# A nanobody against an Actinomycetes protein

Our starting design is a nanobody that sits with all three CDR loops on the helices and a strand of its target, an unannotated protein from an Actinomycetes bacterium. Every structure and effect on binding here comes from computation, not experiment.

Target: MLEKHYAPNCQVELVDSSQQALQRFDEISDQGLTAEIIDFQDDLEMYAKQLYARLRQADERKIHTVLAVMPSKGGLGDAIRDRLIKAAASN

Starting design: QVQLQESGGGLEQAGDSLRLSCAASGLISSLVTSGWFRQAPGKEREFVAYIRLSNGKTYYTNSVKGRFTISRDNAKNTVYLQMNSLKPEDTAVYYCARSWSTAGLDSPEGYDYWGQGTQVTVSS

Modelled complex:
């Protein structure tokens, strides 16, 4: 809660689908770099609740790239998308 | 949201084979790695094997290489551990685990979800 706008040290790369996340995950991993996927699909409430904890965990694991699957636009999805765009820009 | 259920444990004689299964359910699309760990009485949970679910690449701890095979059936969301040439020192509770990450996959800290465990006992 206190770190609602946590600025991660890892690279945050935004992708549009679970399939894109898996493809990029394999590409990054095959380069010998560490990666992690954030994908909550339709569970927007859990995504909003867990996003910063997941970014903090990725930093603790020293992950090079976090692949975050963008939620659909609208409602809570817009707020999540805004947070993701800011996290990706801060790197 | 994610449940992992091991099955297939039991009592075996040294030299015999056993196949463990781990069925996954829930929001599993981001869980890109599956691993097996084991814990003997009085010991820490130790790494056995992992598999990257997207491409099938595997890694094994040295003591099981050539005897154990980890495999996957993505259509059933199930990962297997085929254990051949069992030894008494393989006696342990076996846990499956899943991770959304590539970091620390030979350590329990690299994994995000765990099953409840299944007992494997190997008598001489």
């Amino acid at each position: 809660m206190l770190e609602k706008h946590y600025a991660p040290n890892c690279q945050v790369e935004l992708v549009d689908s679970s399939q894109q996340a898996l493809q990029r995950f394999d590409e990054i991993s095959d380069q010998g770099l560490t990666a992690e996927i954030i994908d909550f699909q339709d569970d927007l409430e859990m995504y909003a609740k867990q996003l910063y904890a997941r970014l903090r965990q990725a930093d603790e694991r020293k992950i090079h790239t976090v692949l975050a699957v963008m939620p659909s636009k609208g409602g809570l999805g817009d707020a999540i998308r805004d947070r993701l765009i800011k996290a990706a820009a801060s790197n | 949201q994610v449940q992992l259920q091991e099955s297939g444990g039991g009592l075996e004689q040294a030299g015999d084979s056993l196949r463990l299964s781990c069925a996954a359910s829930g929001l599993i699309s981001s869980l890109v790695t599956s691993g097996w760990f084991r814990q003997a009485p009085g010991k820490e949970r130790e790494f056995v094997a992992y598999i990257r679910l997207s491409n099938g690449k595997t890694y094994y701890t040295n003591s099981v290489k050539g005897r154990f095979t980890i495999s996957r059936d993505n259509a059933k969301n199930t990962v297997y551990l085929q254990m051949n040439s069992l030894k008494p020192e393989d006696t342990a509770v076996y846990y499956c685990a899943r991770s959304w990450s590539t970091a620390g996959l030979d350590s329990p800290e690299g994994y995000d979800y765990w099953g409840q465990g299944t007992q494997v006992t190997v008598s001489s």

Numbering runs sequentially along each chain, without an antibody scheme. In CDR3, W100 and T102 pair their backbones with target strand residues I37 and A35, while D112 forms a salt bridge with target R61. In CDR2, R52 bridges to target D26 and D30 and rests against target F25. In CDR1, V32 also meets F25, and S29 hydrogen-bonds to target D39 and Q41.

Each trial changes the binder's parent sequence, the best design so far.

## Around target R61 and F25

Trial 1: if we make G110->W and Y111->T in CDR3, does binding suffer?

Result: yes, predicted binding suffers badly. Both original residues only graze target R61. W110 now lies against it, but T111 makes no lasting contact and binder W100 loses its hydrogen bond to target Q57. The loop may need glycine's flexibility or tyrosine's support.

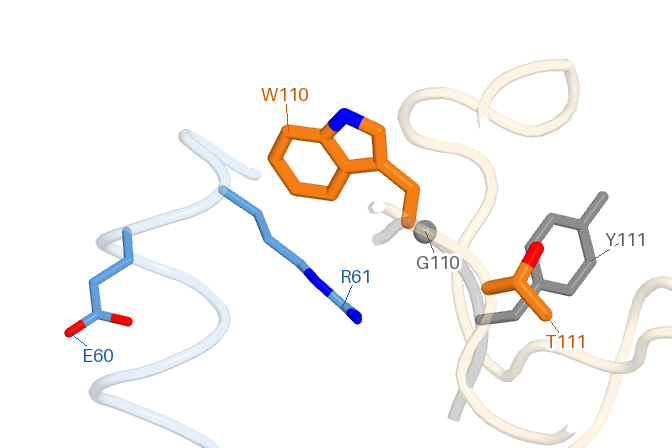
G110->W and Y111->T near target E60 and R61, with old side chains gray, new ones orange and target residues blue. In every panel, a dashed line is a polar contact in that particular model; the text counts only contacts that most of the models share.

Trial 2: does R52->M in CDR2, with S101->L in CDR3, favor or disfavor binding?

Result: it strongly disfavors predicted binding. No reliable pose emerges, so the new contacts are unknown. Methionine cannot form arginine's salt bridges, and leucine puts hydrophobic bulk where serine meets target E36.

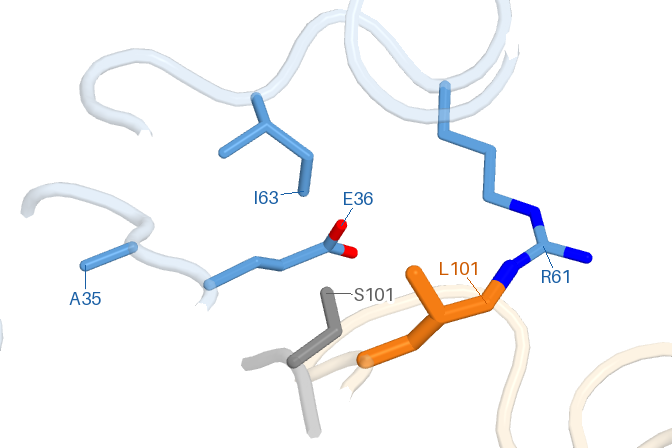
S101->L near target A35, E36, R61 and I63.

Trial 3: does binding get better or worse with L27->M in CDR1 and G110->A?

Result: worse, the prediction says. M27 settles against target F40, which leucine only brushes, and A110 stays at the fringe of target R61. These contacts do not explain the loss.

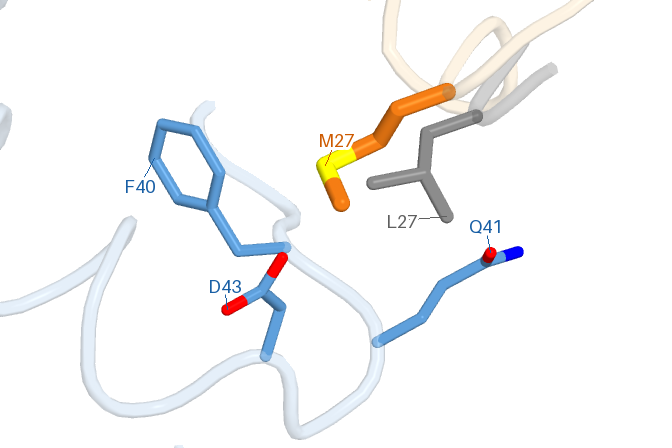
L27->M near target F40, Q41 and D43.

Trial 4: do V32->F and R52->F sacrifice binding strength?

Result: yes, a great deal of computed strength, and the binder cannot be placed with confidence. Both original residues touch target F25. The new rings may crowd it, and neither offers a charge to target D26 and D30.

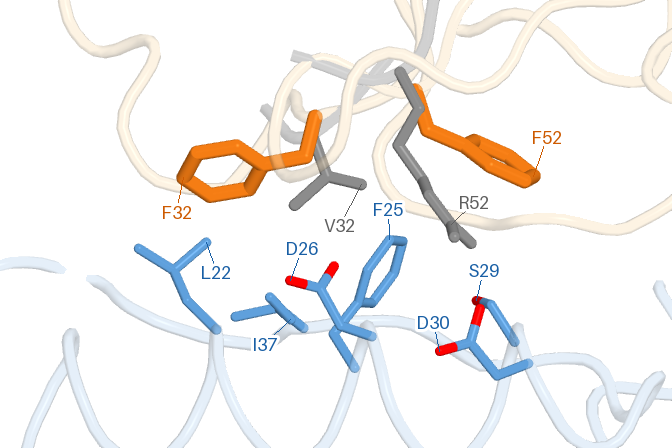
V32->F and R52->F near target F25, D26 and D30.

Trial 5: can V32->I, with E109->Y in CDR3, out-bind the parent sequence?

Result: no, it is predicted to fall short. I32 reaches beyond target F25 to L22 and I37, and Y109 keeps the backbone hydrogen bond with target R61. However, binder R52 loses its bridge to target D30, perhaps because the larger isoleucine nudges the fit.

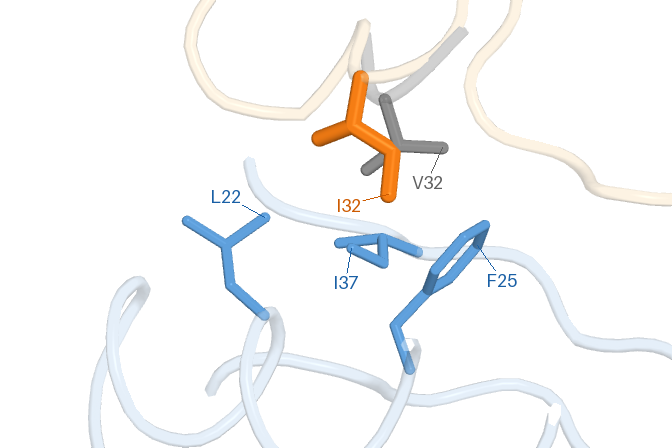
V32->I near target L22, F25 and I37.

## CDR1 and the target's acidic residues

Trial 6: if we pair binder S29->V with E109->Y, does binding suffer?

Result: no, predicted binding improves, and both changes enter the parent sequence. V29 gives up serine's hydrogen bonds to target D39 and Q41 and lightly touches target S18 and L22. Binder S30 takes over the bond to D39, and Y109 retains its backbone bond. Since trial 5 also carries Y109, the difference between the two lies in CDR1.

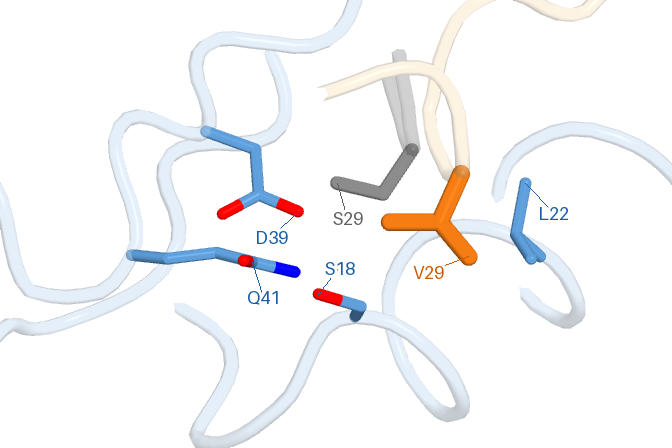
Binder S29->V near target S18, L22, D39 and Q41.

Trial 7: do V29->A and R52->Q favor or disfavor binding?

Result: they heavily disfavor modelled binding. A29 only skims target L22, Q52 keeps none of arginine's contacts with target F25, D26 and D30, and the binder shifts. A shorter, neutral side chain seems a poor match for this acidic helix, even when polar.

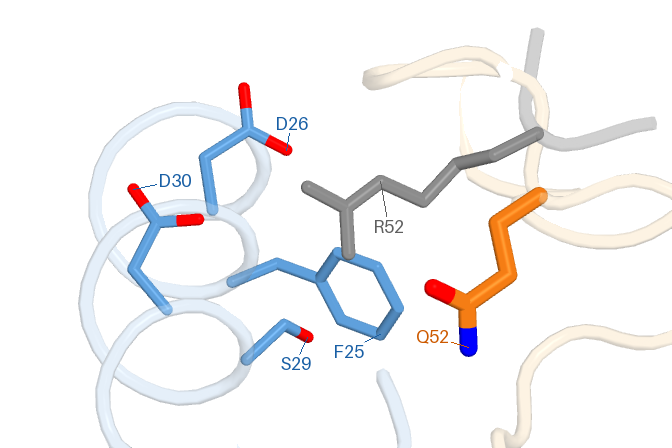
R52->Q near target F25, D26, S29 and D30.

Trial 8: with V29->H and G110->E, would you expect a stronger or a weaker hold on the target?

Result: much weaker, by prediction. Faint contacts become a hydrogen bond from H29 to target D39 and a salt bridge from E110 to target R61. Meanwhile binder S30 loses its hold on D39, and binder S101 its hydrogen bond to target E36. The new bonds may be displacing more useful ones.

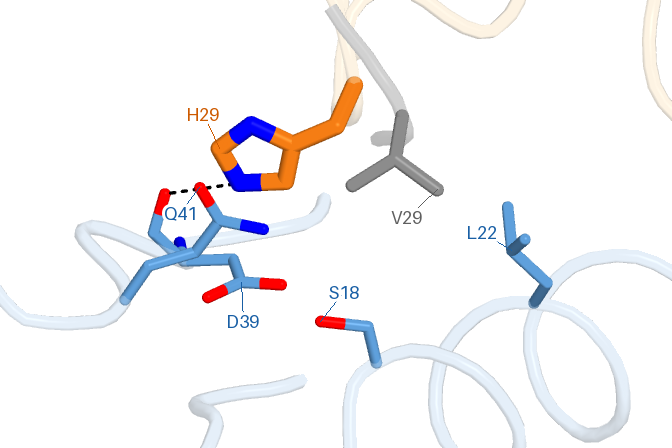
V29->H near target S18, L22, D39 and Q41.

Trial 9: is strength sacrificed by V32->D and R52->A?

Result: yes, expected strength falls sharply, and no dependable pose remains. Alanine removes the positive partner of target D26 and D30, while aspartate brings a charge to the hydrophobic contact with target F25. Either could be costly.

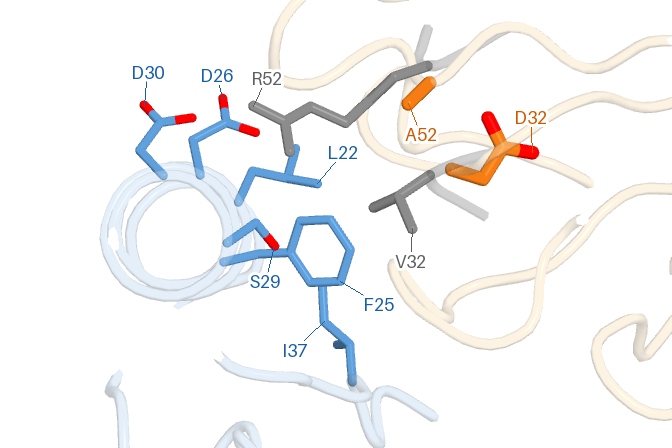
V32->D and R52->A, laid onto the parent's pose, near target F25, D26 and D30.

Trial 10: can a variant with S30->H and S101->N out-bind the parent sequence?

Result: no, it falls far short in the prediction. The serines hydrogen-bond to target D39 and E36, respectively. H30 hardly meets the target, and N101 presses against target E36, R61 and I63 without that bond. Small hydroxyl side chains seem to fit these carboxylates better.

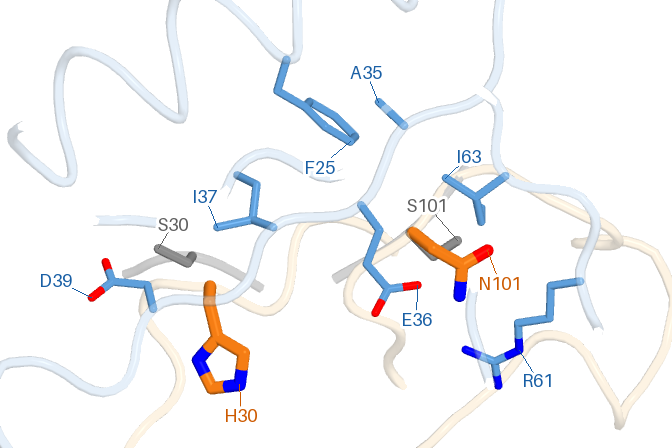
S30->H and S101->N near target E36, I37, D39 and R61.

## CDR3 along the target's strand and helix

Trial 11: if we make Y109->W and D112->Q, does binding suffer?

Result: no, predicted binding holds about steady. Neither new residue keeps a stable contact, so the backbone bond and salt bridge to target R61 disappear. Binder T102 gains packing against target A35, which may compensate, or those R61 contacts may be dispensable. The parent sequence stays.

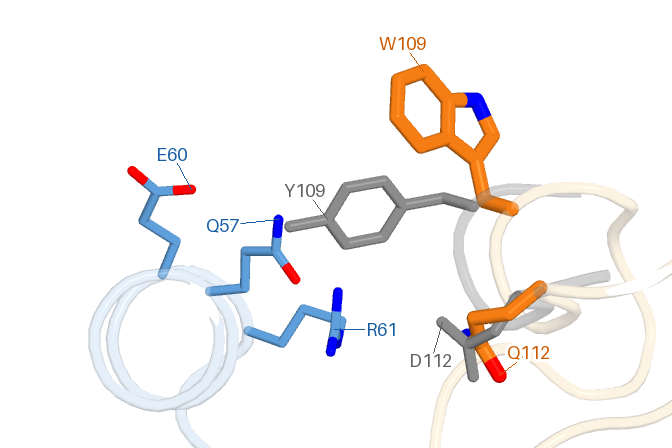
Y109->W and D112->Q near target Q57, E60 and R61.

Trial 12: would you say R52->I with A103->R favors or disfavors binding?

Result: it greatly disfavors computed binding, and the pose is uncertain. The binder loses an arginine facing target D26 and D30 and gains one where alanine grazes target R61 and I63. Attraction is plausibly exchanged for repulsion.

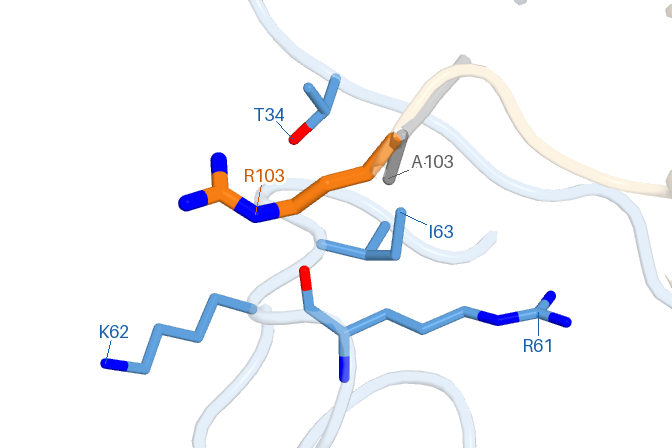
A103->R near target T34, R61, K62 and I63.

Trial 13: is binding better or worse with Y109->W and Y111->D?

Result: it is predicted to be far worse. W109 again loses touch with target R61. D111 hydrogen-bonds to target Q57, while binder W100 loses its own bond there. Because W109 is tolerated in trial 11, suspicion falls on replacing Y111, whose ring may support the loop despite scarcely reaching the target.

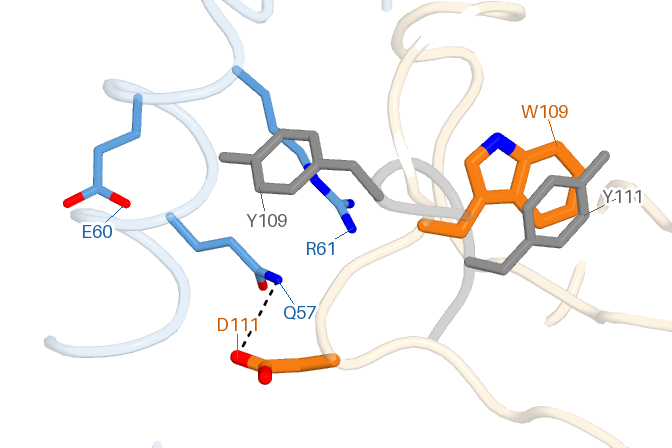
Y109->W and Y111->D near target Q57, E60 and R61.

Trial 14: do T102->I and A103->V cost binding strength?

Result: yes, the modelled cost is large. I102 still meets target F25, and V103 adds packing against target T34 and I63, but threonine's hydrogen bonds to target A35 vanish and binder W100 leaves target E36. Extra hydrophobic contact apparently cannot replace the strand pairing.

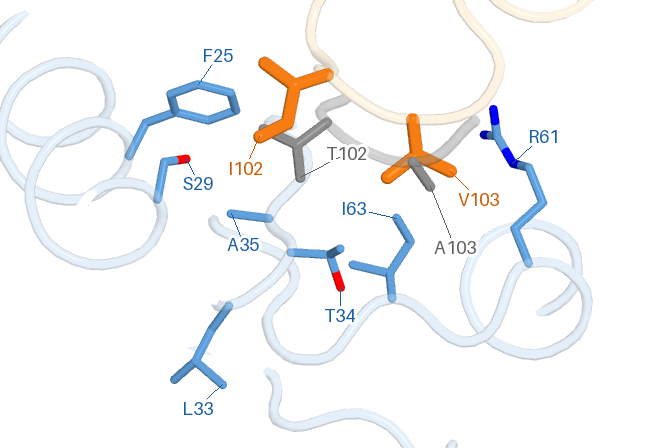
T102->I and A103->V near target F25, T34, A35 and I63.

Trial 15: can S101->A with D112->N out-bind the parent sequence?

Result: no, its predicted binding is much weaker. A101 touches target E36 but lacks the hydroxyl to bond with it, and N112 loses the salt bridge to target R61. Trial 11 tolerates losing that bridge, which points toward the serine, although asparagine may behave differently from glutamine.

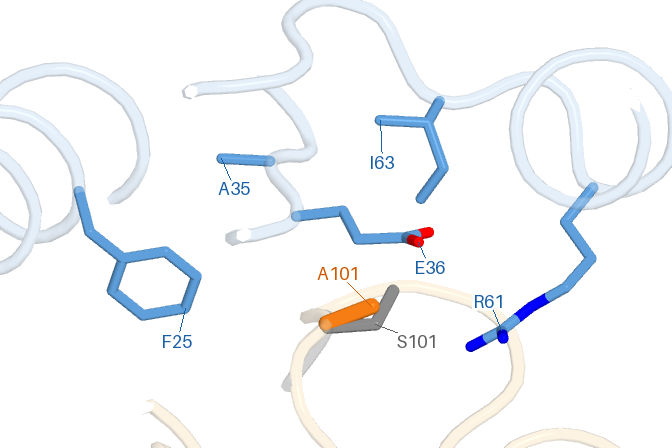
S101->A near target A35, E36 and R61.

## The target's F25 face and R61 edge

Trial 16: if T102->V and G110->Y are made, does binding suffer?

Result: yes, computed binding suffers. V102 keeps the backbone pairing with target A35 but lacks threonine's side-chain bond, and Y110 leans on target R61. Binder W100 and S101 lose their hydrogen bonds to target Q57 and E36, which may outweigh the added packing.

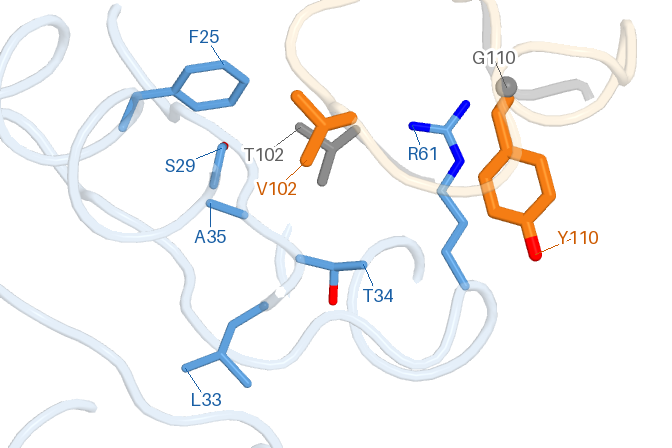
T102->V and G110->Y near target F25, A35 and R61.

Trial 17: does T33->H in CDR1, with T102->Q, favor or disfavor binding?

Result: it favors predicted binding, and both changes join the parent sequence. H33 rests against target F25, where threonine has no lasting contact. Q102 preserves the F25 contact and backbone pairing with target A35, packs against target T34, and trades the side-chain bond to A35 for one to target S29. Glutamine's reach and polar tip seem to suit this spot, though either change could supply the gain.

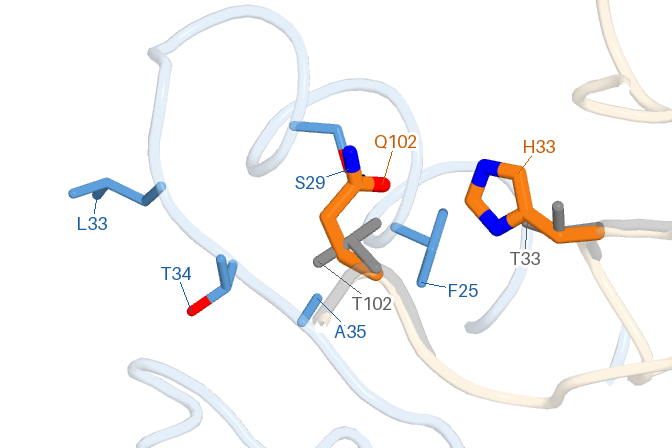
T33->H and T102->Q near target F25, S29, T34 and A35.

Trial 18: do R52->N and S101->L sacrifice strength?

Result: yes, expected strength drops steeply, with no trustworthy pose to inspect. Asparagine lacks the charge for target D26 and D30, and leucine lacks the hydroxyl for target E36, so both may contribute.

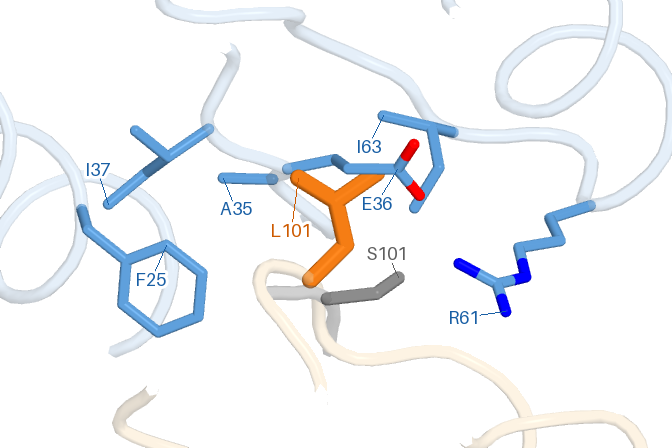
S101->L, laid onto the parent's pose, near target E36, R61 and I63.

Trial 19: can L27->S with Y109->F out-bind the parent sequence?

Result: yes, it is predicted to, and both changes are kept. Binder position 27 has no stable target contact before or after. F109 retains tyrosine's packing and backbone bond with target R61 and adds contact with target E60, while binder S101 and A103 settle against target R61 and I63. A snugger CDR3 may explain the gain, but neither change is tested alone.

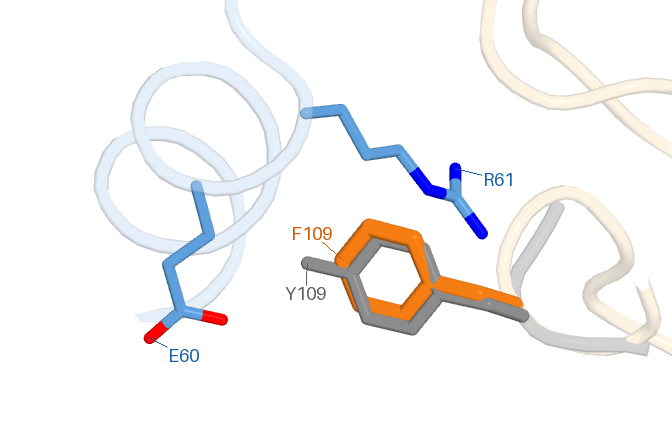
Y109->F near target E60 and R61.

## The whole interface

The best design carries L27->S, S29->V, T33->H, T102->Q and E109->F. Its predicted binding is far better than the starting design's, and its interface is modelled with confidence.

Final design: QVQLQESGGGLEQAGDSLRLSCAASGSIVSLVHSGWFRQAPGKEREFVAYIRLSNGKTYYTNSVKGRFTISRDNAKNTVYLQMNSLKPEDTAVYYCARSWSQAGLDSPFGYDYWGQGTQVTVSS

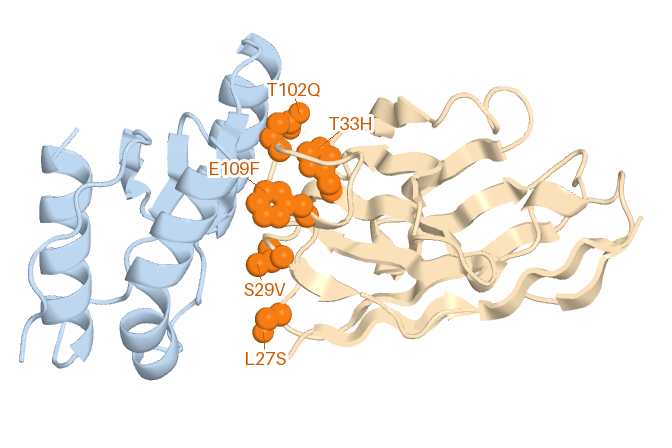
The final complex, with the target pale blue, the binder pale orange and side chains that differ from the start as orange spheres.

So what does this target want? Changes come in pairs, so preferences at single positions are inferences. Along the target's strand, the predictions favor backbone pairing from binder W100 and Q102, with a small hydroxyl at binder 101 for target E36 and another at binder 30 for target D39.

On the acidic helix, they favor arginine at binder 52, facing target D26 and D30; every variant replacing it fares far worse. Around target F25, they favor a compact valine at binder 32 and the combination of H33 with a long, polar Q102. At the edges, binder V29 and F109 offer hydrophobic packing, while the salt bridge from binder D112 appears negotiable.

The predictions argue against extra bulk or charge at binder 32, larger residues at binder 103, and replacing binder G110 or Y111. Above all, they favor added contacts that leave the strand pairing and the serine hydrogen bonds at binder 30 and 101 intact.